The target is a DUF2316 domain-containing protein from an unclassified Enterococcus.

Target sequence: MSLTPQEMQATRTSFQENITLLNQSFEEIAQALNTSAAYVQAVANLDAVHIEDPWILKNYLEGQLQHSGKKPIPFTALKGDFHQYWFLDSQRIESGKLERSN

Starting antibody Fv, numbered sequentially along each chain: VH: EVQLVESGGGLVQPGRSLKLSCLASGSTSGIRVLKWIRQAPGKGLEWVASITVETGTTYYADTVKGRFTISRDNARNTLYLQMTSLRSEDTALYYCAAGTVRSLFDFRLFWGPGTVVTVSS VL: EIVLTQSPTTMAASPGEKVTLNCLASSSLEEVTWYQQKSGASPKLWIYGTSNLASGVPNRFSGSGSGTSYSLAISSMEAEDVATYYCLHDVDVEPVTFGAGTKLELK

Predicted complex (target, then binder):
């Protein structure tokens, strides 16, 4: 659903903290998500093209941190089972890829 | 913007059937869910049924489950509500609504003007 | 099933008065949406995401709340604000839940 300005800022901060904790470059993240480093930065700043894209980045960061034995820093928005929300394309999120060229 | 126009309402006797239609036009590509919502005279809004665009999954209010069927014709951009075993308490203005995603932070329902169903002896 | 309880059922306010309409949820929600409905018209989106005013909604309106308790406020009642206001939880694929509405009248 829609995010308040406060929720948007908290979400940007959570992305920054998790990316820092993961210690991957934007280029490494972009390669994994089939996109550009610039678009990864845009998604983390909530300037994404698709409403699904912040969820894709969140899932990637959490998955990579858990695989590395690190505890993800929780998000205060982007919570719940994305399959349950009518505004999200769950198949796009499950693909785990960000689209730049469509 | 998306535009919705309902049709098919009318006066019917209890126990009979009626099929409502809702034509969607305009910017329909952002629609993620379609809904029927009704309002009995002098009463509040009551959700009736929903269908998702992604999977075609249907949901019904308990008051209509087993009697009403929501369906969609993708080729015609038309939502349907098949109503059977109609009762006087089904008398209402029936609205079609579309849940749309317009941007990252803009999800909302668009509503049609409604079609009147009167169930009376 | 989530139940939304709106209070009061009916409220009258004089021009210039502050108005607060309440919506109580039976379990914690992420957000609520408010609709304004004038007699004889379709419902109009009024406040979304708990606190964001829809396009064209006057700044005298505000929305707030979290968890189970949400409200719509009017800082200064005007005659054009006479309507029924519904709170709604509508983000899940499961059934949409409406409050029964609060009818706001001019005193």
């Amino acid at each position: 659903m829609s995010l308040t300005p406060q929720e948007m800022q908290a979400t940007r901060t959570s992305f920054q903290e998790n990316i820092t904790l993961l210690n991957q470059s934007f280029e490494e993240i972009a390669q994994a998500l089939n996109t550009s480093a610039a678009y990864v930065q845009a998604v983390a700043n909530l300037d994404a093209v698709h409403i699904e894209d912040p969820w894709i980045l969140k899932n990637y960061l959490e998955g990579q941190l858990q695989h590395s034995g690190k505890k993800p820093i929780p998000f205060t928005a982007l919570k719940g089972d994305f399959h349950q929300y009518w505004f999200l394309d769950s198949q796009r999120i499950e693909s785990g890829k960000l689209e730049r060229s469509n | 913007e998306v535009q919705l126009v309902e049709s098919g309402g009318g006066l019917v006797q209890p126990g009979r059937s009626l099929k409502l239609s809702c034509l969607a036009s305009g910017s329909t590509s952002g629609i993620r869910v379609l809904k029927w919502i009704r309002q009995a005279p002098g009463k509040g809004l009551e959700w009736v049924a929903s269908i998702t665009v992604e999977t075609g999954t249907t949901y019904y209010a308990d008051t209509v489950k087993g009697r009403f069927t929501i369906s969609r014709d993708n080729a015609r951009n038309t939502l349907y509500l098949q109503m059977t075993s109609l009762r006087s308490e089904d008398t209402a203005l029936y609205y079609c609504a579309a849940g749309t995603v317009r941007s990252l932070f803009d999800f909302r329902l668009f509503w049609g003007p409604g079609t009147v169903v009167t169930v009376s002896s | 099933e989530i139940v939304l309880t709106q209070s009061p059922t009916t409220m009258a306010a004089s021009p210039g008065e502050k108005v607060t309409l309440n919506c109580l949820a039976s379990s914690s929600l992420e957000e609520v949406t408010w609709y304004q409905q004038k007699s004889g018209a379709s419902p109009k989106l009024w406040i979304y995401g708990t606190s964001n005013l829809a396009s064209g909604v006057p700044n005298r309106f505000s929305g707030s709340g979290s968890g189970t308790s949400y409200s719509l406020a009017i800082s200064s009642m005007e005659a054009e604000d006479v309507a029924t206001y519904y709170c709604l939880h509508d983000v899940d694929v499961e059934p949409v839940t409406f409050g029964a509405g609060t009818k706001l009248e001019l005193k």

All structures and binding outcomes here are computed predictions, not measurements.

Trial 1 changes heavy-chain phenylalanine 107 to valine and light-chain valine 91 to leucine. The phenylalanine touches target Met1, Ser2, Ile51, Trp86 and Phe87, while light-chain Val91 meets target Tyr85 and Phe87 and shares a backbone hydrogen bond with Trp86. Which way does affinity move?

Result: Upward, by prediction, and this becomes the baseline. Heavy-chain Val107 gives up target Ile51 and now hydrogen-bonds to Ser2 through its backbone, while light-chain Leu91 adds target Met1. Redistributing hydrophobic bulk may improve the fit, though neither mutation can take the credit alone.

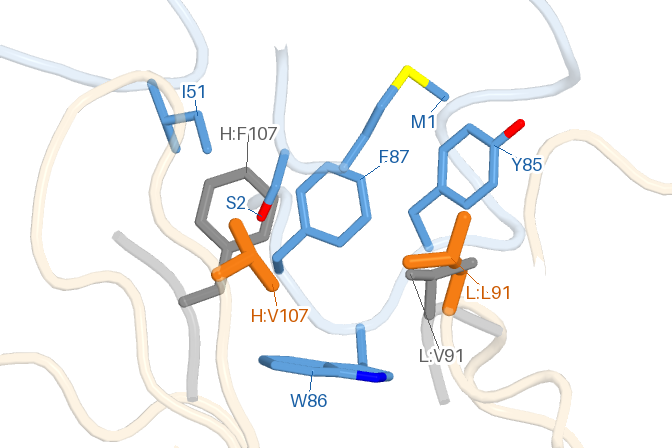
Heavy-chain phenylalanine 107 to valine and light-chain valine 91 to leucine, with old side chains gray, new ones orange, and target residues including Met1, Trp86 and Phe87 blue. The close-ups each come from a single predicted structure, whose polar contacts are dashed; the text goes by what most predictions agree on, which may be fewer bonds.

Trial 2 changes light-chain valine 93 to lysine. The valine rests against target Gln84 and Trp86, bonding backbone to backbone with Gln84. Should you prioritize this mutation?

Result: Yes, predicted binding rises, and the lysine stays. It keeps those contacts, reaches target Tyr85 and hydrogen-bonds to the His83 backbone. Its greater reach may be what helps.

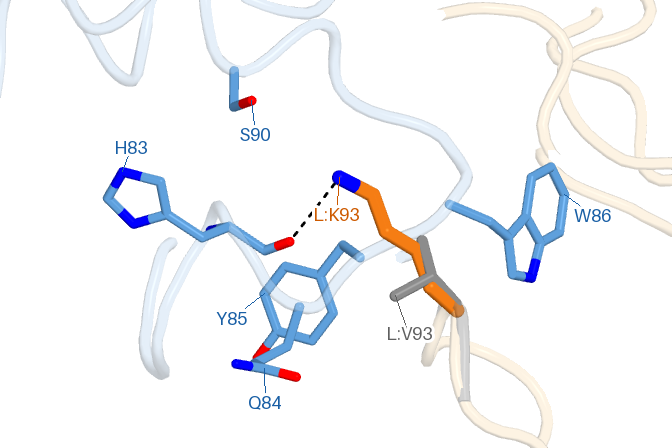
Light-chain valine 93 to lysine, with target His83, Gln84, Tyr85 and Trp86.

Trial 3 changes light-chain glutamate 31 to serine in CDR-L1, where the glutamate grazes target Met1. Where does the variant land relative to the baseline?

Result: Below it in predicted binding, so the glutamate stays. Serine makes no lasting target contact and is probably too short to reach the target's N-terminus.

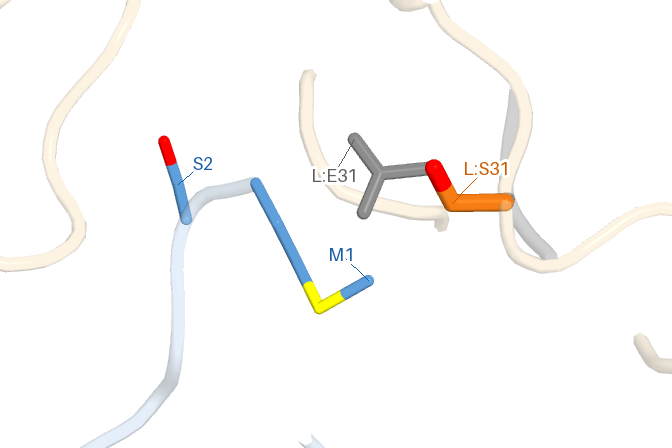
Light-chain glutamate 31 to serine, with target Met1 and Ser2.

Trial 4 pairs heavy-chain glycine 99 to phenylalanine with light-chain tyrosine 48 to leucine. The CDR-H3 glycine just brushes target Trp86, and the framework tyrosine leans on target Ser2. What happens to target engagement?

Result: It is predicted to be far weaker, and both mutations are dropped. No reliable bound arrangement emerges, so the new contacts are unknown. A ring replacing glycine could crowd target Trp86, but losing the tyrosine could also matter.

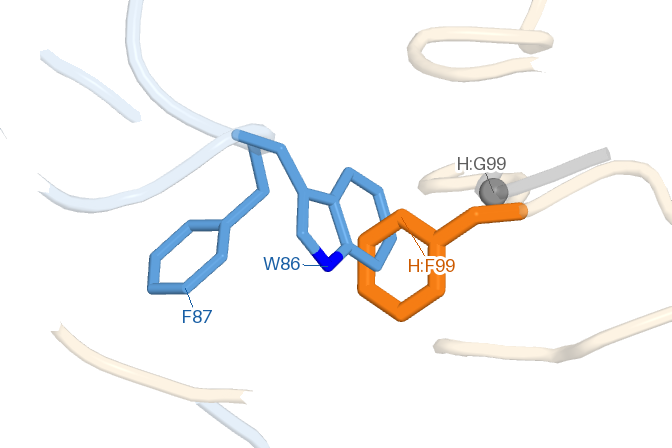
Heavy-chain glycine 99 to phenylalanine, laid onto the earlier design's pose, with target Trp86 and Phe87.

Trial 5 changes heavy-chain serine 103 to histidine, at a CDR-H3 position that skims target Ile51. Does binding go down?

Result: No, predicted binding stays level, and the baseline stands. Histidine finds no stable partner on the target, suggesting that this side chain contributes little.

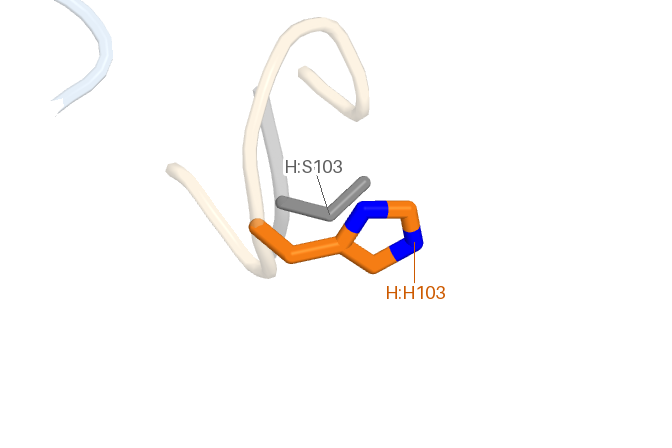
Heavy-chain serine 103 to histidine, with no target residue close enough to draw.

Trial 6 changes heavy-chain leucine 104 to phenylalanine. This CDR-H3 leucine sits on a hydrophobic patch of target Leu46, Ala48 and Ile51. Is the swap tolerated without loss of affinity?

Result: No, predicted affinity falls, and leucine is retained. Phenylalanine touches the same residues, so the contacts do not explain the loss. Its flat ring may simply fit less comfortably.

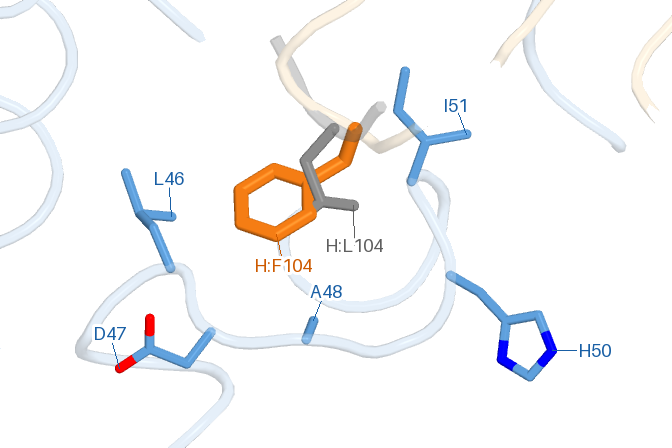
Heavy-chain leucine 104 to phenylalanine, with target Leu46, Ala48 and Ile51.

Trial 7 changes light-chain aspartate 92 to threonine in CDR-L3. The aspartate makes only glancing contact with target Gln84, Tyr85 and Trp86. In which direction does affinity shift?

Result: Neither; predicted affinity is about the same, and the mutation is not kept. Threonine settles against target Gln84 and Tyr85, while light-chain Glu30 and Asp90 gain hydrogen bonds to target Tyr85 and Trp86, respectively. Extra contacts do not guarantee a better design.

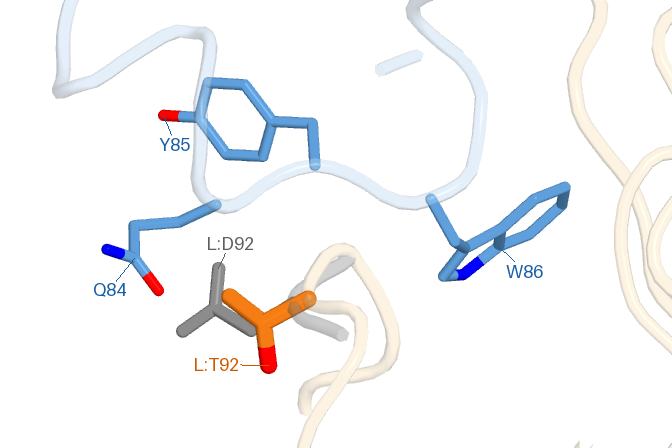
Light-chain aspartate 92 to threonine, with target Gln84, Tyr85 and Trp86.

Trial 8 changes light-chain proline 95 to threonine, at a CDR-L3 position with no consistent target contact. Is this one worth prioritizing?

Result: Yes, computed binding improves, and it joins the baseline. Threonine also stays off the target, but light-chain Glu30 now packs against and hydrogen-bonds to target Tyr85, and light-chain Glu31 rests on target Met1. The effect looks indirect: removing proline's backbone constraint may let neighboring loops settle.

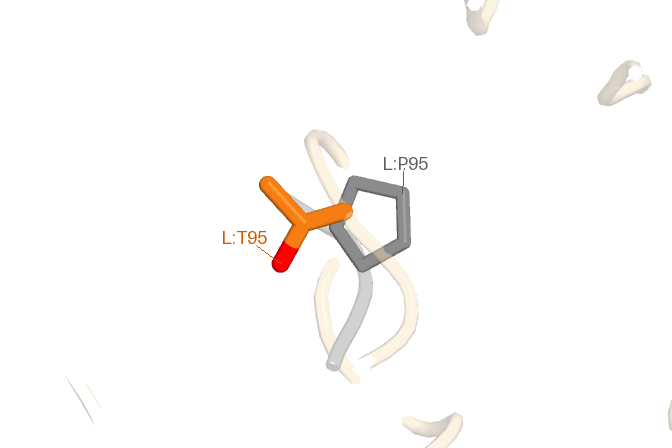
Light-chain proline 95 to threonine, with no target residue near enough to show.

Trial 9 combines heavy-chain glutamate 54 to arginine, threonine 100 to valine and leucine 109 to phenylalanine with light-chain aspartate 92 to serine. The CDR-H2 glutamate lies against the similarly charged target Asp89. The threonine grazes target Trp86, the aspartate grazes target Gln84 and Trp86, and the leucine has no regular contact. Where does this combination land?

Result: Above the baseline in predicted binding, and all four carry forward. Heavy-chain Arg54 forms a salt bridge with target Asp89 and a hydrogen bond with Gln91, and heavy-chain Phe109 meets target Trp86. The valine and serine remain peripheral. Turning repulsion into attraction is a plausible reason, as is the added packing, but neither is tested alone.

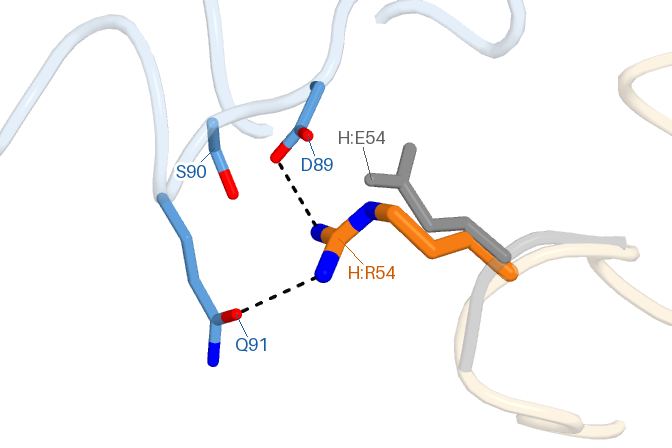
Heavy-chain glutamate 54 to arginine, with target Asp89, Ser90 and Gln91.

Trial 10 changes light-chain lysine 93 to isoleucine. The lysine hydrogen-bonds to the target backbone at His83 and Gln84 and lies against Gln84 and Trp86. What is the consequence for engagement?

Result: Essentially none is predicted, so lysine remains. Isoleucine loses only the bond to target His83, which suggests that neither this bond nor the positive charge is essential. Both residues may outdo valine by offering more packing surface.

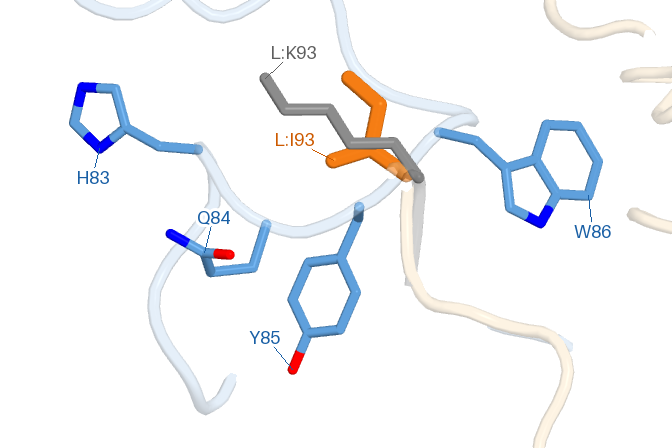
Light-chain lysine 93 to isoleucine, with target His83, Gln84, Tyr85 and Trp86.

Trial 11 changes heavy-chain arginine 32 to tryptophan in CDR-H1. The arginine forms a salt bridge with target Glu52, lies against Trp86 and Phe87, and hydrogen-bonds to the Phe87 backbone. Does binding drop?

Result: Yes, predicted binding drops, and arginine stays. Tryptophan spreads across target Trp86 through Asp89 but makes neither polar interaction. Heavy-chain Arg54 also loses packing with target Gln91, as does heavy-chain Val101 with target Ile51. A broad ring apparently cannot replace a well-placed charge.

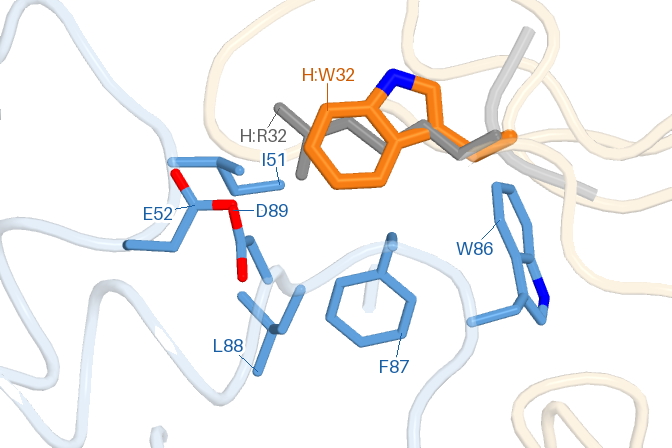
Heavy-chain arginine 32 to tryptophan, with target Glu52 and Trp86 through Asp89.

Trial 12 combines heavy-chain valine 33 to tryptophan, arginine 54 to serine and aspartate 106 to lysine with light-chain glutamate 31 to histidine. On the target, the valine touches Trp86, the arginine engages Asp89 and Gln91, the aspartate brushes Ser2, and the glutamate meets Met1 and bonds to the Ser2 backbone. Is this set tolerated?

Result: No, predicted affinity falls sharply, and the set is discarded. Serine loses the target, salt bridge included, and histidine keeps only target Met1. Tryptophan and lysine touch what their predecessors did. Light-chain Glu30 trades target Met1 for Lys79, and light-chain Leu91 loses target Phe87. The missing polar bonds probably matter, but the blame cannot be divided.

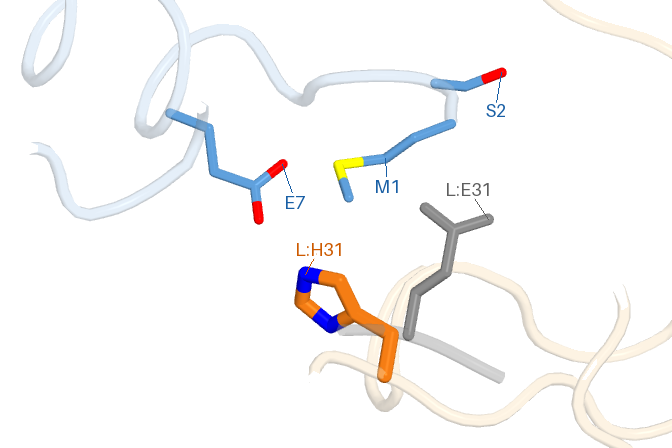
Light-chain glutamate 31 to histidine, with target Met1, Ser2 and Glu7.

Trial 13 changes heavy-chain leucine 104 to tyrosine. The leucine now covers target Leu46, Ala48, Ile51 and Pro54. Which way does affinity go?

Result: Neither way, by prediction, and leucine stays. Tyrosine holds the patch and hydrogen-bonds to the target backbone at Leu3 and Ala48, while heavy-chain Phe105 loses target Leu3 and Leu46. Gains and losses may cancel. Since phenylalanine fares worse here, the hydroxyl may compensate for an awkward ring.

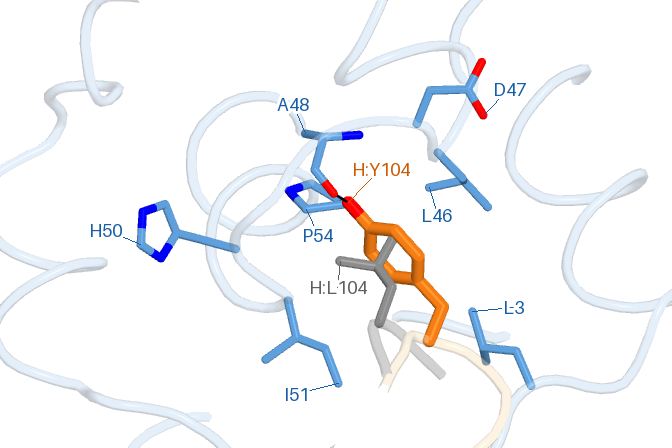
Heavy-chain leucine 104 to tyrosine, with target Leu3, Leu46, Ala48, Ile51 and Pro54.

Trial 14 changes heavy-chain valine 107 to histidine and phenylalanine 109 to tryptophan. Both CDR-H3 residues touch target Trp86, and the valine also contacts Met1, Ser2 and Phe87. How does engagement respond?

Result: It is expected to weaken, so neither is kept. Histidine adds target Ile51 and a bond to the Met1 backbone, and tryptophan stays on Trp86. Packing shifts elsewhere, and light-chain Glu31 loses its bond to target Ser2. One or both larger side chains may be nudging neighbors out of place.

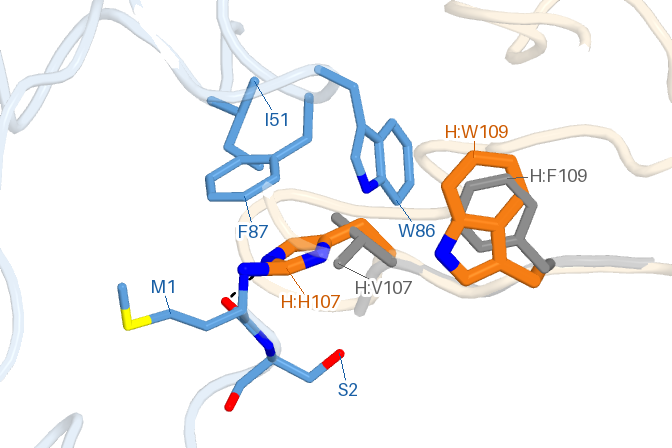
Heavy-chain valine 107 to histidine and phenylalanine 109 to tryptophan, with target Met1, Ser2, Ile51, Trp86 and Phe87.

Trial 15 changes heavy-chain serine 103 to leucine. The serine still only skims target Ile51. Does this mutation deserve priority?

Result: Not particularly; modelled binding is level, and serine remains. Leucine makes no lasting contact, although heavy-chain Phe105 picks up target Pro54. As with histidine, the side chain seems to lie outside the working interface.

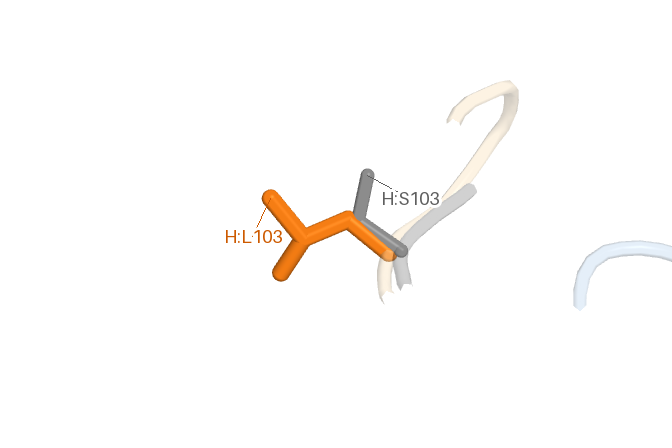
Heavy-chain serine 103 to leucine, with no target residue close enough to draw.

Trial 16 changes light-chain leucine 91 to methionine. This CDR-L3 leucine touches target Met1, Tyr85 and Phe87 and pairs with the Trp86 backbone. How does the variant compare with the baseline?

Result: On par in predicted binding, so leucine stays. Methionine reproduces its contacts, with some packing rearranged elsewhere. Either flexible hydrophobic side chain appears to suit this spot.

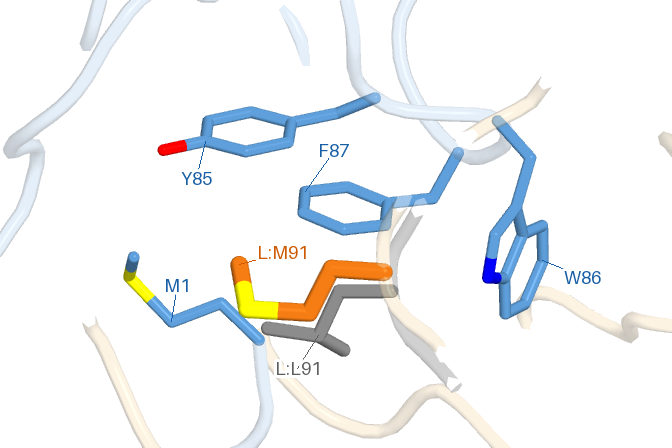
Light-chain leucine 91 to methionine, with target Met1, Tyr85, Trp86 and Phe87.

Trial 17 pairs heavy-chain arginine 32 to proline with light-chain leucine 91 to tyrosine. The arginine engages target Glu52, Trp86 and Phe87, and the leucine contacts target Met1 and Tyr85 through Phe87. Does binding go down?

Result: Yes, predicted binding falls steeply, and the baseline stands. Tyrosine preserves the leucine's contacts, but proline keeps only target Trp86. Heavy-chain Arg54 and light-chain Glu30 also lose packing. Given trial 11, removing the arginine is a likely contributor, though tyrosine's bulk may add to the cost.

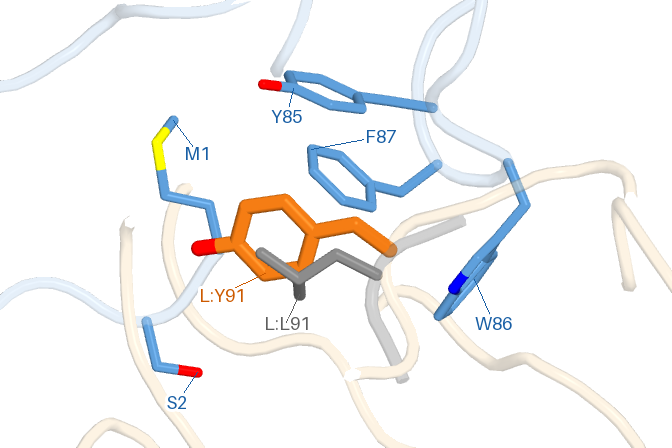
Light-chain leucine 91 to tyrosine, with target Met1, Ser2 and Tyr85 through Phe87.

The best design is the trial 9 variant, which also carries the mutations from trials 1, 2 and 8. It is predicted to bind far better than the starting antibody, with a confidently modelled interface.

Its sequence: VH: EVQLVESGGGLVQPGRSLKLSCLASGSTSGIRVLKWIRQAPGKGLEWVASITVRTGTTYYADTVKGRFTISRDNARNTLYLQMTSLRSEDTALYYCAAGVVRSLFDVRFFWGPGTVVTVSS VL: EIVLTQSPTTMAASPGEKVTLNCLASSSLEEVTWYQQKSGASPKLWIYGTSNLASGVPNRFSGSGSGTSYSLAISSMEAEDVATYYCLHDLSKETVTFGAGTKLELK

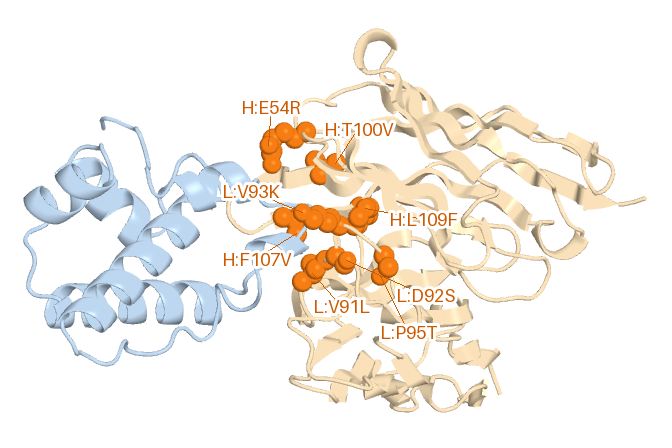
The whole final complex, with the target pale blue, the binder pale orange, and side chains that differ from the start as orange spheres.

The predictions favor a binder that surrounds target Trp86, Phe87 and nearby Met1 with well-fitted hydrophobic side chains: valines at heavy-chain 33, 101 and 107, phenylalanine at heavy-chain 109, and leucine or methionine at light-chain 91. Heavy-chain Leu104 and Phe105 cover the patch around target Leu46, with tyrosine an acceptable alternative at 104. CDR-L3 bonds to the target backbone at Gln84 and Trp86, and does better with lysine or isoleucine at light-chain 93 and threonine in place of proline at 95.

Around that core, they favor arginines at heavy-chain 32 and 54, facing target Glu52 and Asp89, though only the first is tested alone. Light-chain Glu30, Glu31 and Tyr48 hold the target's N-terminus, while heavy-chain 103 and light-chain 92 appear permissive. The predictions argue against losing the salt bridges, shortening light-chain Glu31 to serine, or placing phenylalanine at heavy-chain 104. Large rings at heavy-chain 33, 99 and 107 also look risky, although that evidence comes only from combined mutations.